# Tuning an antibody against ribosomal protein uL23c

A phenylalanine at the end of a helix marked this site on large ribosomal subunit protein uL23c, lying in a hydrophobic patch bordered by lysines and an acidic tail. All structures and effects described here came from a structural model and, though plausible, have not been checked by experiment.

Target sequence: MQIDTEIIKKPLLSDKTLRLINNNQYSFLVTKKSNKIEIKAAIEKLFNVKIKKVNTITRPIKQRRIGRFIGTKPLFKKAIITLEPNQKIQLFQEE

Starting antibody Fv: VH: QVQLVQSGAEVKKPGSSVKVSCKASGYYITFDKISWVRQAPGQGLEYLGYINVMDDKTNYNEKFKGRVTITADKSTSTAYMELSSLRSEDTAVYYCARTPLIQAVPNPENVWGQGTMVTVSS VL: DVVMTQSPLSLPVTLGQPASISCRSSQSGVDSNGNTYLNWFQQRPGQSPRRLIYKVSNRDSGVPDRFSGSGSGTDFTLKISRVEAEDVGVYYCMQRHEGQWTFGQGTKLEIK

The predicted pose of the binder on its target:
Amino acid sequence: MQIDTEIIKKPLLSDKTLRLINNNQYSFLVTKKSNKIEIKAAIEKLFNVKIKKVNTITRPIKQRRIGRFIGTKPLFKKAIITLEPNQKIQLFQEE
Amino acid sequence: QVQLVQSGAEVKKPGSSVKVSCKASGYYITFDKISWVRQAPGQGLEYLGYINVMDDKTNYNEKFKGRVTITADKSTSTAYMELSSLRSEDTAVYYCARTPLIQAVPNPENVWGQGTMVTVSS
Amino acid sequence: DVVMTQSPLSLPVTLGQPASISCRSSQSGVDSNGNTYLNWFQQRPGQSPRRLIYKVSNRDSGVPDRFSGSGSGTDFTLKISRVEAEDVGVYYCMQRHEGQWTFGQGTKLEIK
């Protein structure tokens, strides 16, 4: 199986997501067409960790009228991964 | 094991350009800053710039702005530094170094490439 | 323009004795969050540099606890509590200020 690690875009670093780290849960922005199996494989390959479970959240598109044009915001998919015990991912906030 | 492997030594003429590669082995640079530092023979360390691979944003030492370009290719896990309009004072060993933004624990926090000698001579 | 000044530039030390290297910045590197990005690097003969200390006093992974960093504002110190033969090399301080990195001149540590 070819593993596409580019489906993992960036970590999500809010007060809520940072608190989940105490429960060994990490949040990532992922491509909207990715599935849990692809996300699991990509994270395990990127970080060399074992994942217990993956949960995903997809927000719907909201259409807004911008003058005489109609624009849409892209769908975002959020993945919440739970690592196996004794596994950790460390976030370094140097800028 | 986690390594940064740089391209081989180069000999260049004044006025030309050099592009040094820095390939990750054993990991992916997706969530790294990759920095470039040089060292002229018998001299100290000098910062050139970095790229935040996650968002492709770059920062350059003002001394080299306009001559240095730093890029990264996530798919090959390789960063590049290109220095143009070479002069004899650009003769140095060029190093890449990672500063991870996110990594699994325990992992090395800071890894340097082996260095690439660039010699600028007529 | 930030200037980093190290002292001494040459440091002969007897094995097992302490060593201390001073680094002074011409401008404070404290960011808007109160962080000071002052790092220390070691370069052993014939090797690539290695980060020892980040953000003034935090030891990097695998760095022996005989290395310690301290300081604030514009004055910083790297200490080695007991110098070992493997500590021979050149030590650099580096300050990050507004994204720009400035290295000191280096301090060559030798066993006398």

Numbering is sequential within each chain, not by an antibody scheme. Initially, heavy-chain Phe31 and Ile102 covered that phenylalanine, target Phe47, while the CDR-H3 backbone paired with the target's tail. Each candidate was built from and compared with the working design, the best so far.

## 1. Heavy-chain Gln103Thr and Ala104Gly, light-chain Arg96Ser

With heavy-chain Gln103Thr and Ala104Gly plus light-chain Arg96Ser, predicted affinity fell. In CDR-H3, Gln103 had made a backbone hydrogen bond with target Gln90, and Ala104 had rested on target Phe47. Arg96, in CDR-L3, had formed a salt bridge with target Glu95. The candidate could not be placed reliably, leaving its contacts unknown.

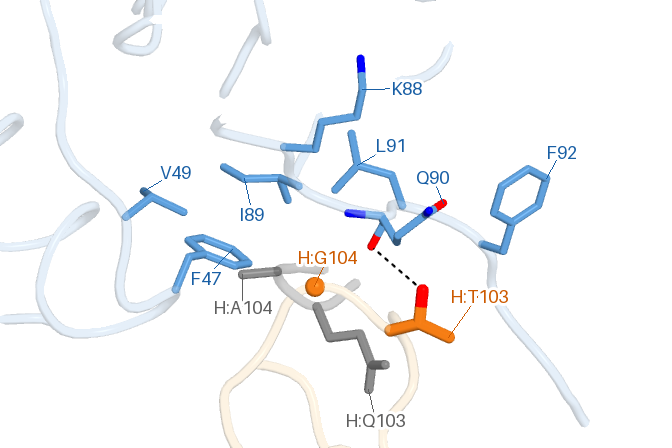
Heavy-chain Gln103Thr and Ala104Gly near target Phe47 and Gln90, with old side chains gray, new ones orange and target residues blue. Dashes in these pictures mark polar contacts in a single prediction; the text follows the consensus of the predictions, so the two can differ.

## 2. Heavy-chain Phe31Tyr and Leu101Phe

Together, heavy-chain Phe31Tyr and Leu101Phe weakened the modelled interaction. Phe31, in CDR-H1, had nestled among target Ile8, Lys9, Pro11 and Phe47, while Leu101, in CDR-H3, had paired backbones with target Phe92. No dependable pose emerged, but an added hydroxyl or a bulky ring may have fitted poorly.

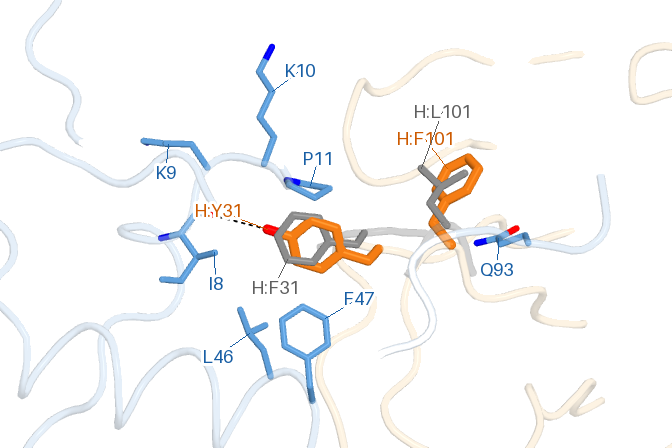
Heavy-chain Phe31Tyr and Leu101Phe with target Ile8, Pro11, Phe47 and Gln93.

## 3. Heavy-chain Thr30Arg and Ala104Gly

The pairing of heavy-chain Thr30Arg and Ala104Gly was predicted to be harmful. Thr30, in CDR-H1, had only grazed target Leu46. Glycine removed the methyl group that had met target Phe47, a possible cost, though the new arrangement was uncertain.

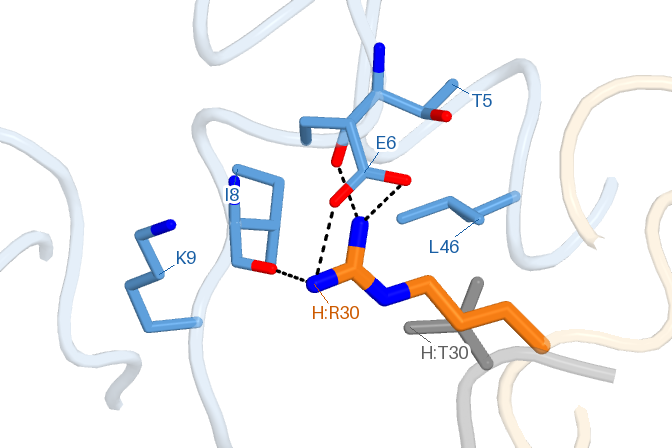
Heavy-chain Thr30Arg with target Glu6, Ile8, Lys9 and Leu46.

## 4. Heavy-chain Leu101Phe and Val105Ala, light-chain Tyr37Met

Predicted affinity was lower with heavy-chain Leu101Phe and Val105Ala plus light-chain Tyr37Met. Both heavy-chain residues had bonded to the tail's backbone, Val105 at target Lys88 while also leaning on target Gln90. Tyr37, in CDR-L1, had brushed target Glu94 and Glu95. Without a trustworthy pose, the cause stayed open.

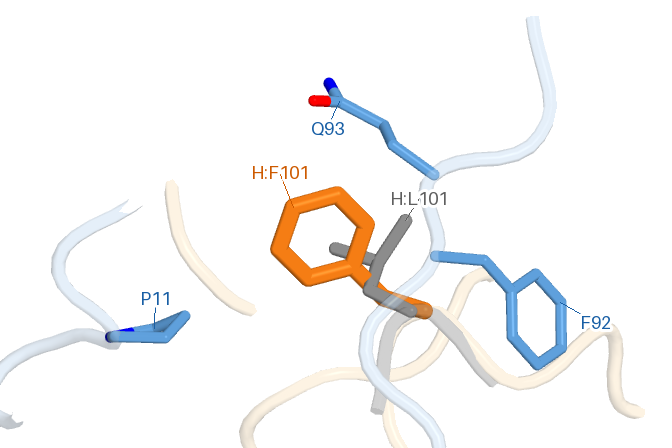
Heavy-chain Leu101Phe with target Pro11, Phe92 and Gln93.

## 5. Heavy-chain Phe31Trp and Ile102Leu

Combining heavy-chain Phe31Trp and Ile102Leu was predicted to destabilize the complex. Both original residues had covered target Pro11 and Phe47, with Ile102 also reaching target Leu91. The new contacts were unresolved, but since both replacements remained hydrophobic, shape probably mattered here too.

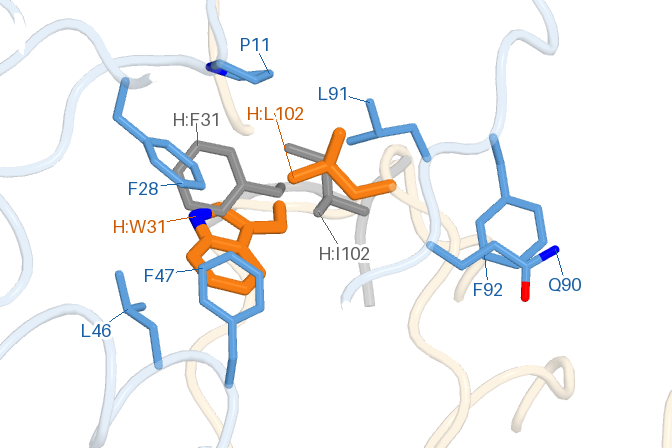
Heavy-chain Phe31Trp and Ile102Leu, laid onto the earlier design's pose, with target Pro11, Phe47 and Leu91.

## 6. Heavy-chain Tyr28Arg and Glu109Phe, light-chain Tyr54Lys

Heavy-chain Tyr28Arg and Glu109Phe with light-chain Tyr54Lys lowered predicted affinity. Tyr28, in CDR-H1, had lain against target Lys45 and Leu46, hydrogen-bonding to the lysine. CDR-H3 Glu109 and framework Tyr54 had scarcely reached the target. Arginine beside a lysine may have been repelled, although no reliable pose supported this.

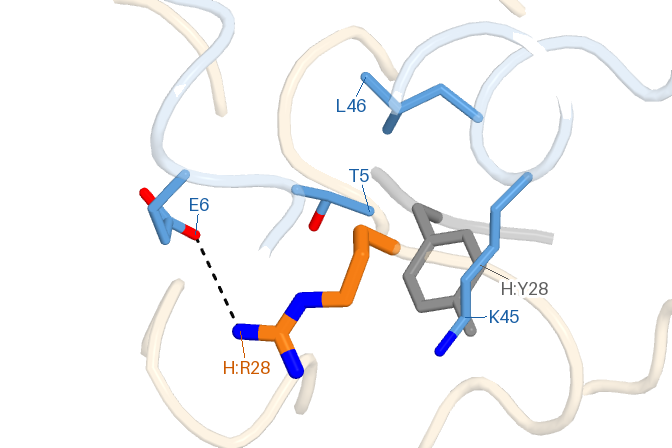
Heavy-chain Tyr28Arg with target Lys45 and Leu46.

## 7. Heavy-chain Lys33Arg

Heavy-chain Lys33Arg alone made the modelled interaction weaker. This CDR-H1 lysine had skimmed target Glu95, and arginine preserved its charge. With the candidate's placement uncertain, the contacts offered no explanation.

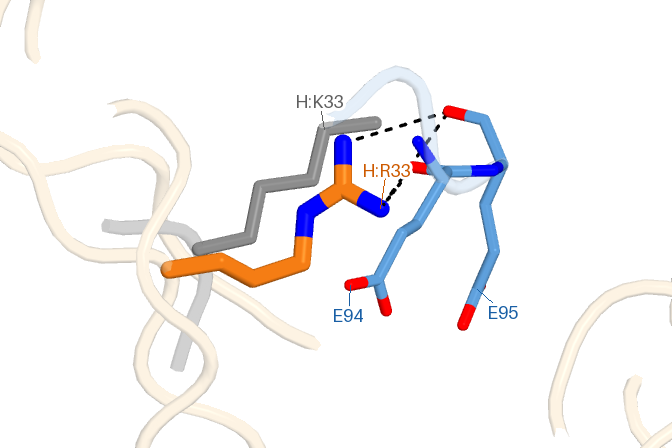
Heavy-chain Lys33Arg with target Glu94 and Glu95.

## 8. Heavy-chain Thr30Arg, Gln103Thr and Val105Pro

With heavy-chain Thr30Arg, Gln103Thr and Val105Pro, predicted affinity rose, and this candidate replaced the start as the working design. Where Thr30 had hardly made contact, Arg30 met target Glu6 and hydrogen-bonded to the backbone of target Ile8 and Lys9, despite that lysine's like charge.

Thr103 kept the backbone bond to target Gln90 and added contact with target Phe92. Pro105, lacking an amide hydrogen, lost the backbone bond to target Lys88 but rested against that residue. Two of these replacements had appeared in rejected candidates, both times beside Ala104Gly, so a group's outcome need not describe each member.

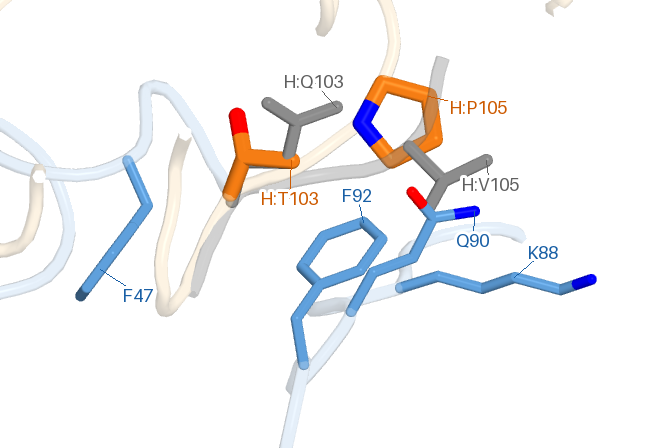
Heavy-chain Gln103Thr and Val105Pro with target Lys88, Gln90 and Phe92.

## 9. Heavy-chain Pro108Asn

Heavy-chain Pro108Asn raised predicted affinity greatly and was kept. The CDR-H3 proline had made no lasting contact, whereas asparagine's polar amide allowed a hydrogen bond to target Gln90. Heavy-chain Pro105 also settled against that glutamine, although contacts with target Ile89 and Phe92 were lost elsewhere in the loop. The new bond probably contributed, perhaps helped by a freer backbone.

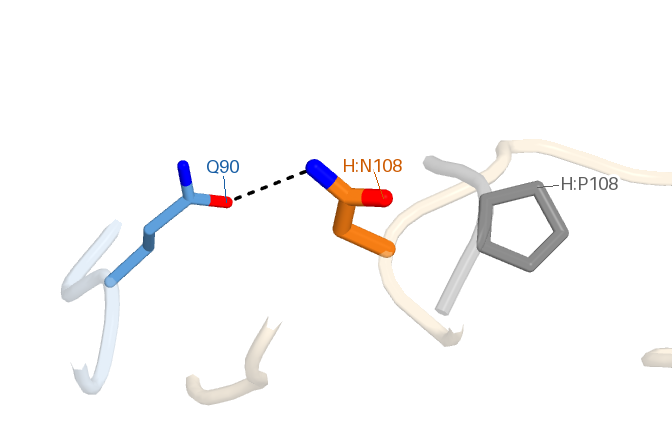
Heavy-chain Pro108Asn with target Gln90.

## 10. Heavy-chain Phe31Asp and Asn110Lys

After heavy-chain Phe31Asp and Asn110Lys, the modelled interaction was far weaker. Phe31 had contacted target Ile8, Lys9, Leu46 and Phe47, while Asn110, in CDR-H3, had no steady partner. No reliable pose resulted, but putting a carboxylate into a largely nonpolar patch was the likelier cost.

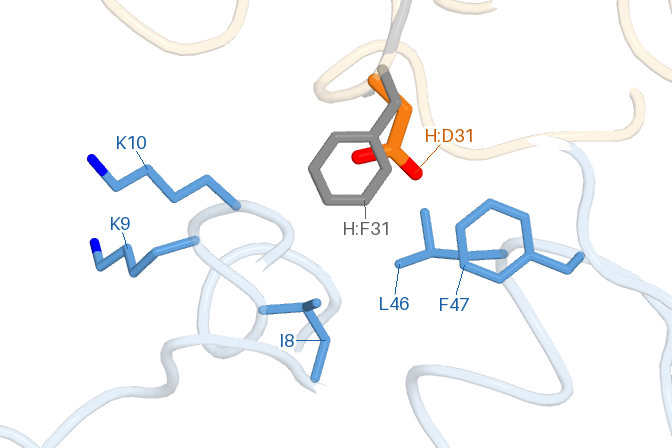
Heavy-chain Phe31Asp, laid onto the earlier design's pose, with target Ile8, Leu46 and Phe47.

## 11. Heavy-chain Asn107Gln, light-chain Arg96Ser

Heavy-chain Asn107Gln with light-chain Arg96Ser was predicted to stabilize the complex, and both were carried forward. Position 107, in CDR-H3, touched the target only lightly before and after. Arg96 had by now been lying against target Glu94 and Glu95, and serine gave up most of that contact. However, light-chain Gly99 gained a backbone bond with target Glu95, and heavy-chain Ala104 regained target Ile89. The smaller serine may have let the tail approach CDR-L3.

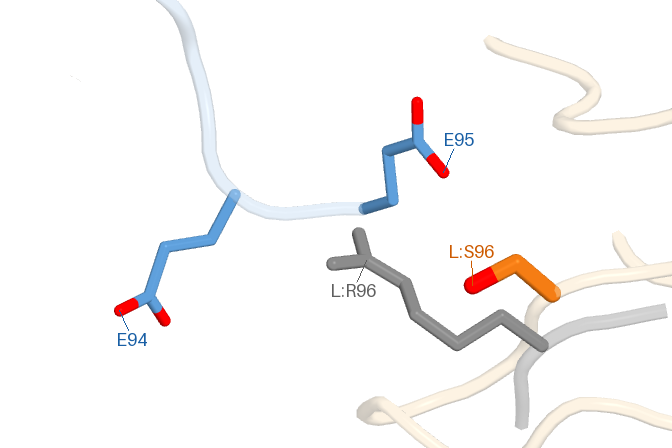
Light-chain Arg96Ser with target Glu94 and Glu95.

## 12. Heavy-chain Ala104Gly, light-chain Trp101Arg

With heavy-chain Ala104Gly and light-chain Trp101Arg, predicted affinity fell sharply. In CDR-L3, Arg101 turned a marginal contact into a salt bridge with target Glu94, but Gly104 lost alanine's hold on target Ile89. Heavy-chain Arg30 and Phe31 also shed contacts. Every candidate containing Gly104 had fared worse, suggesting a cost from lost packing or added flexibility, though it was never tested alone.

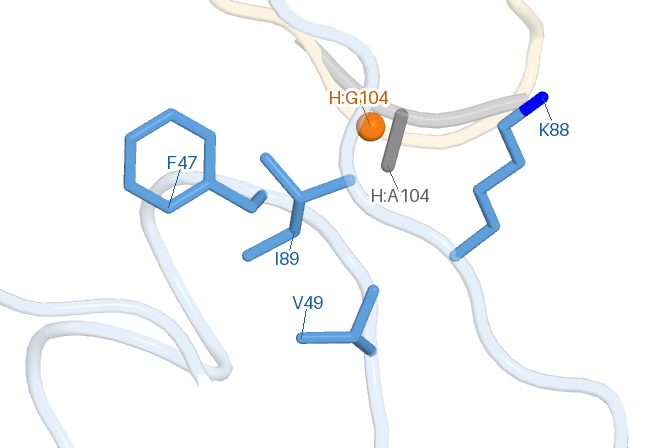
Heavy-chain Ala104Gly with target Phe47, Lys88 and Ile89.

## 13. Heavy-chain Phe31Ile, Leu101Ile and Asn108Arg

The combination of heavy-chain Phe31Ile, Leu101Ile and Asn108Arg was predicted to be very harmful. It removed the ring over target Phe47, reshaped the side chain against target Glu94 and replaced the amide bonded to target Gln90. Any of these could have mattered, and the model found no convincing placement.

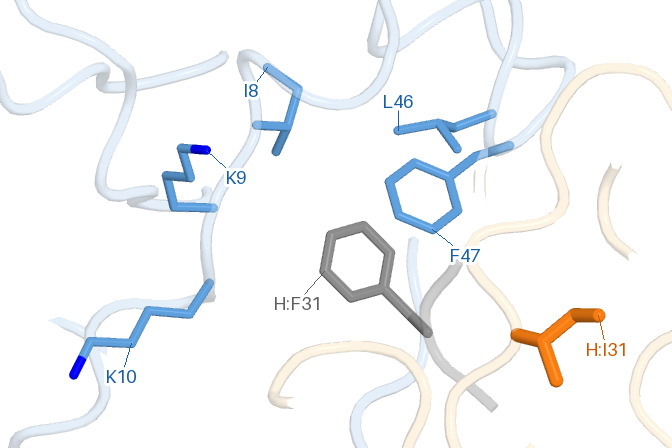
Heavy-chain Phe31Ile, laid onto the earlier design's pose, with target Ile8, Lys9 and Phe47.

## 14. Heavy-chain Lys33Arg and Met54Leu

Heavy-chain Lys33Arg and Met54Leu left predicted affinity much lower. Arg33 gained a salt bridge with target Glu94, and Leu54, in CDR-H2, retained methionine's contact with target Lys10. Meanwhile, heavy-chain Arg30 traded target Lys9 and Leu46 for Thr5, and heavy-chain Phe31 traded target Ile8 for Pro11. That rearrangement may have outweighed the new charge pair.

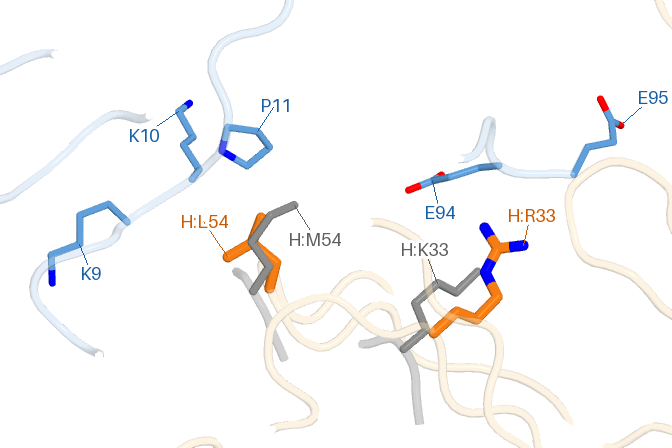
Heavy-chain Met54Leu and Lys33Arg with target Lys10, Glu94 and Glu95.

## 15. Heavy-chain Tyr28Thr, Lys33Arg and Leu101Ile

Jointly, heavy-chain Tyr28Thr, Lys33Arg and Leu101Ile were predicted to destabilize the complex severely. Thr28 lost most of tyrosine's contact with the target helix, and Arg33, like lysine, only brushed target Glu95. Ile101 kept its backbone bond but no longer lay against target Glu94. Lost packing plausibly dominated, despite a new salt bridge between heavy-chain Arg30 and target Glu6.

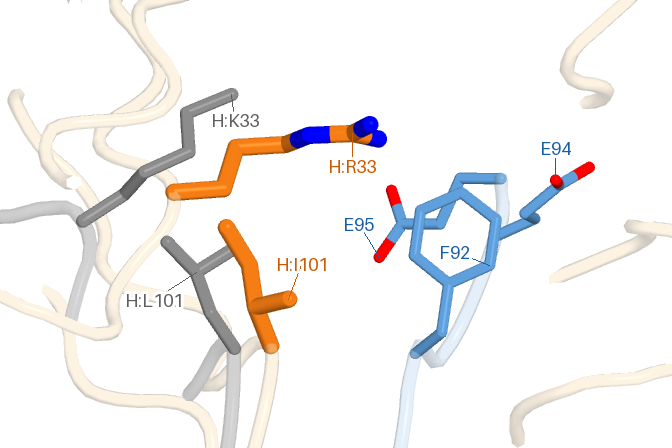
Heavy-chain Leu101Ile and Lys33Arg with target Phe92, Glu94 and Glu95.

## 16. Heavy-chain Tyr28Thr

On its own, heavy-chain Tyr28Thr weakened the modelled interaction greatly. Tyrosine had spanned target Lys45 and Leu46, whereas the short threonine just grazed the leucine, suggesting that this surface needed the broad ring. Heavy-chain Arg30 and Phe31 lost the same contacts as in candidates 12, 14 and 15, so those losses were not specific to this replacement.

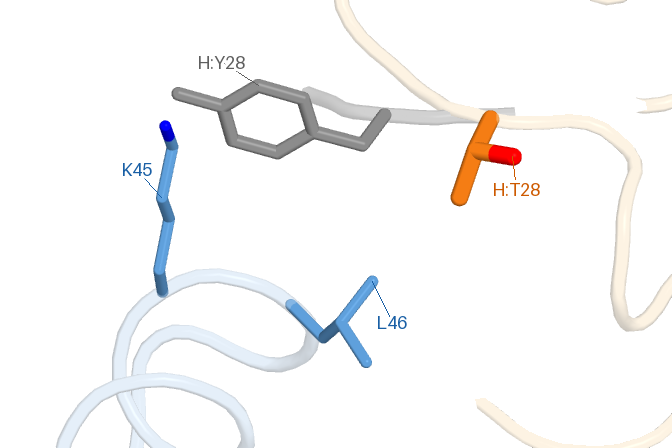
Heavy-chain Tyr28Thr with target Lys45 and Leu46.

## The final design and what the target favored

Candidate 11 was the best overall, with predicted affinity far above the start and a moderately confident interface. It carried heavy-chain Thr30Arg, Gln103Thr, Val105Pro, Asn107Gln and Pro108Asn, plus light-chain Arg96Ser.

Final sequence: VH: QVQLVQSGAEVKKPGSSVKVSCKASGYYIRFDKISWVRQAPGQGLEYLGYINVMDDKTNYNEKFKGRVTITADKSTSTAYMELSSLRSEDTAVYYCARTPLITAPPQNENVWGQGTMVTVSS VL: DVVMTQSPLSLPVTLGQPASISCRSSQSGVDSNGNTYLNWFQQRPGQSPRRLIYKVSNRDSGVPDRFSGSGSGTDFTLKISRVEAEDVGVYYCMQSHEGQWTFGQGTKLEIK

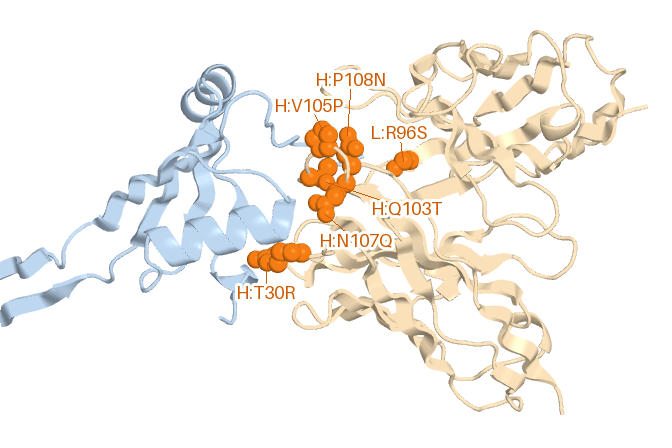
The final complex, with the target pale blue, the binder pale orange and side chains that differ from the start as orange spheres.

Around the target's Phe47 patch, the predictions favored heavy-chain Tyr28 and Phe31 as aromatic surfaces, Ile102 as a branched hydrophobe, and Arg30 as a long hydrogen-bond donor to the target backbone. Along the tail, they favored backbone pairing through heavy-chain Leu101 and Thr103, compact packing by Ala104 and Pro105, and a neutral amide at 108 facing target Gln90, the only gain traced to a single replacement. A small light-chain residue at 96 suited the final setting, alongside heavy-chain Gln107.

The predictions argued against shrinking heavy-chain Tyr28 or placing arginine at heavy-chain 33 and, from combined replacements only, against altering heavy-chain Phe31, Leu101 or Ile102 or using glycine at 104. New salt bridges to the acidic tail did not bring higher predicted affinity when packing elsewhere was lost.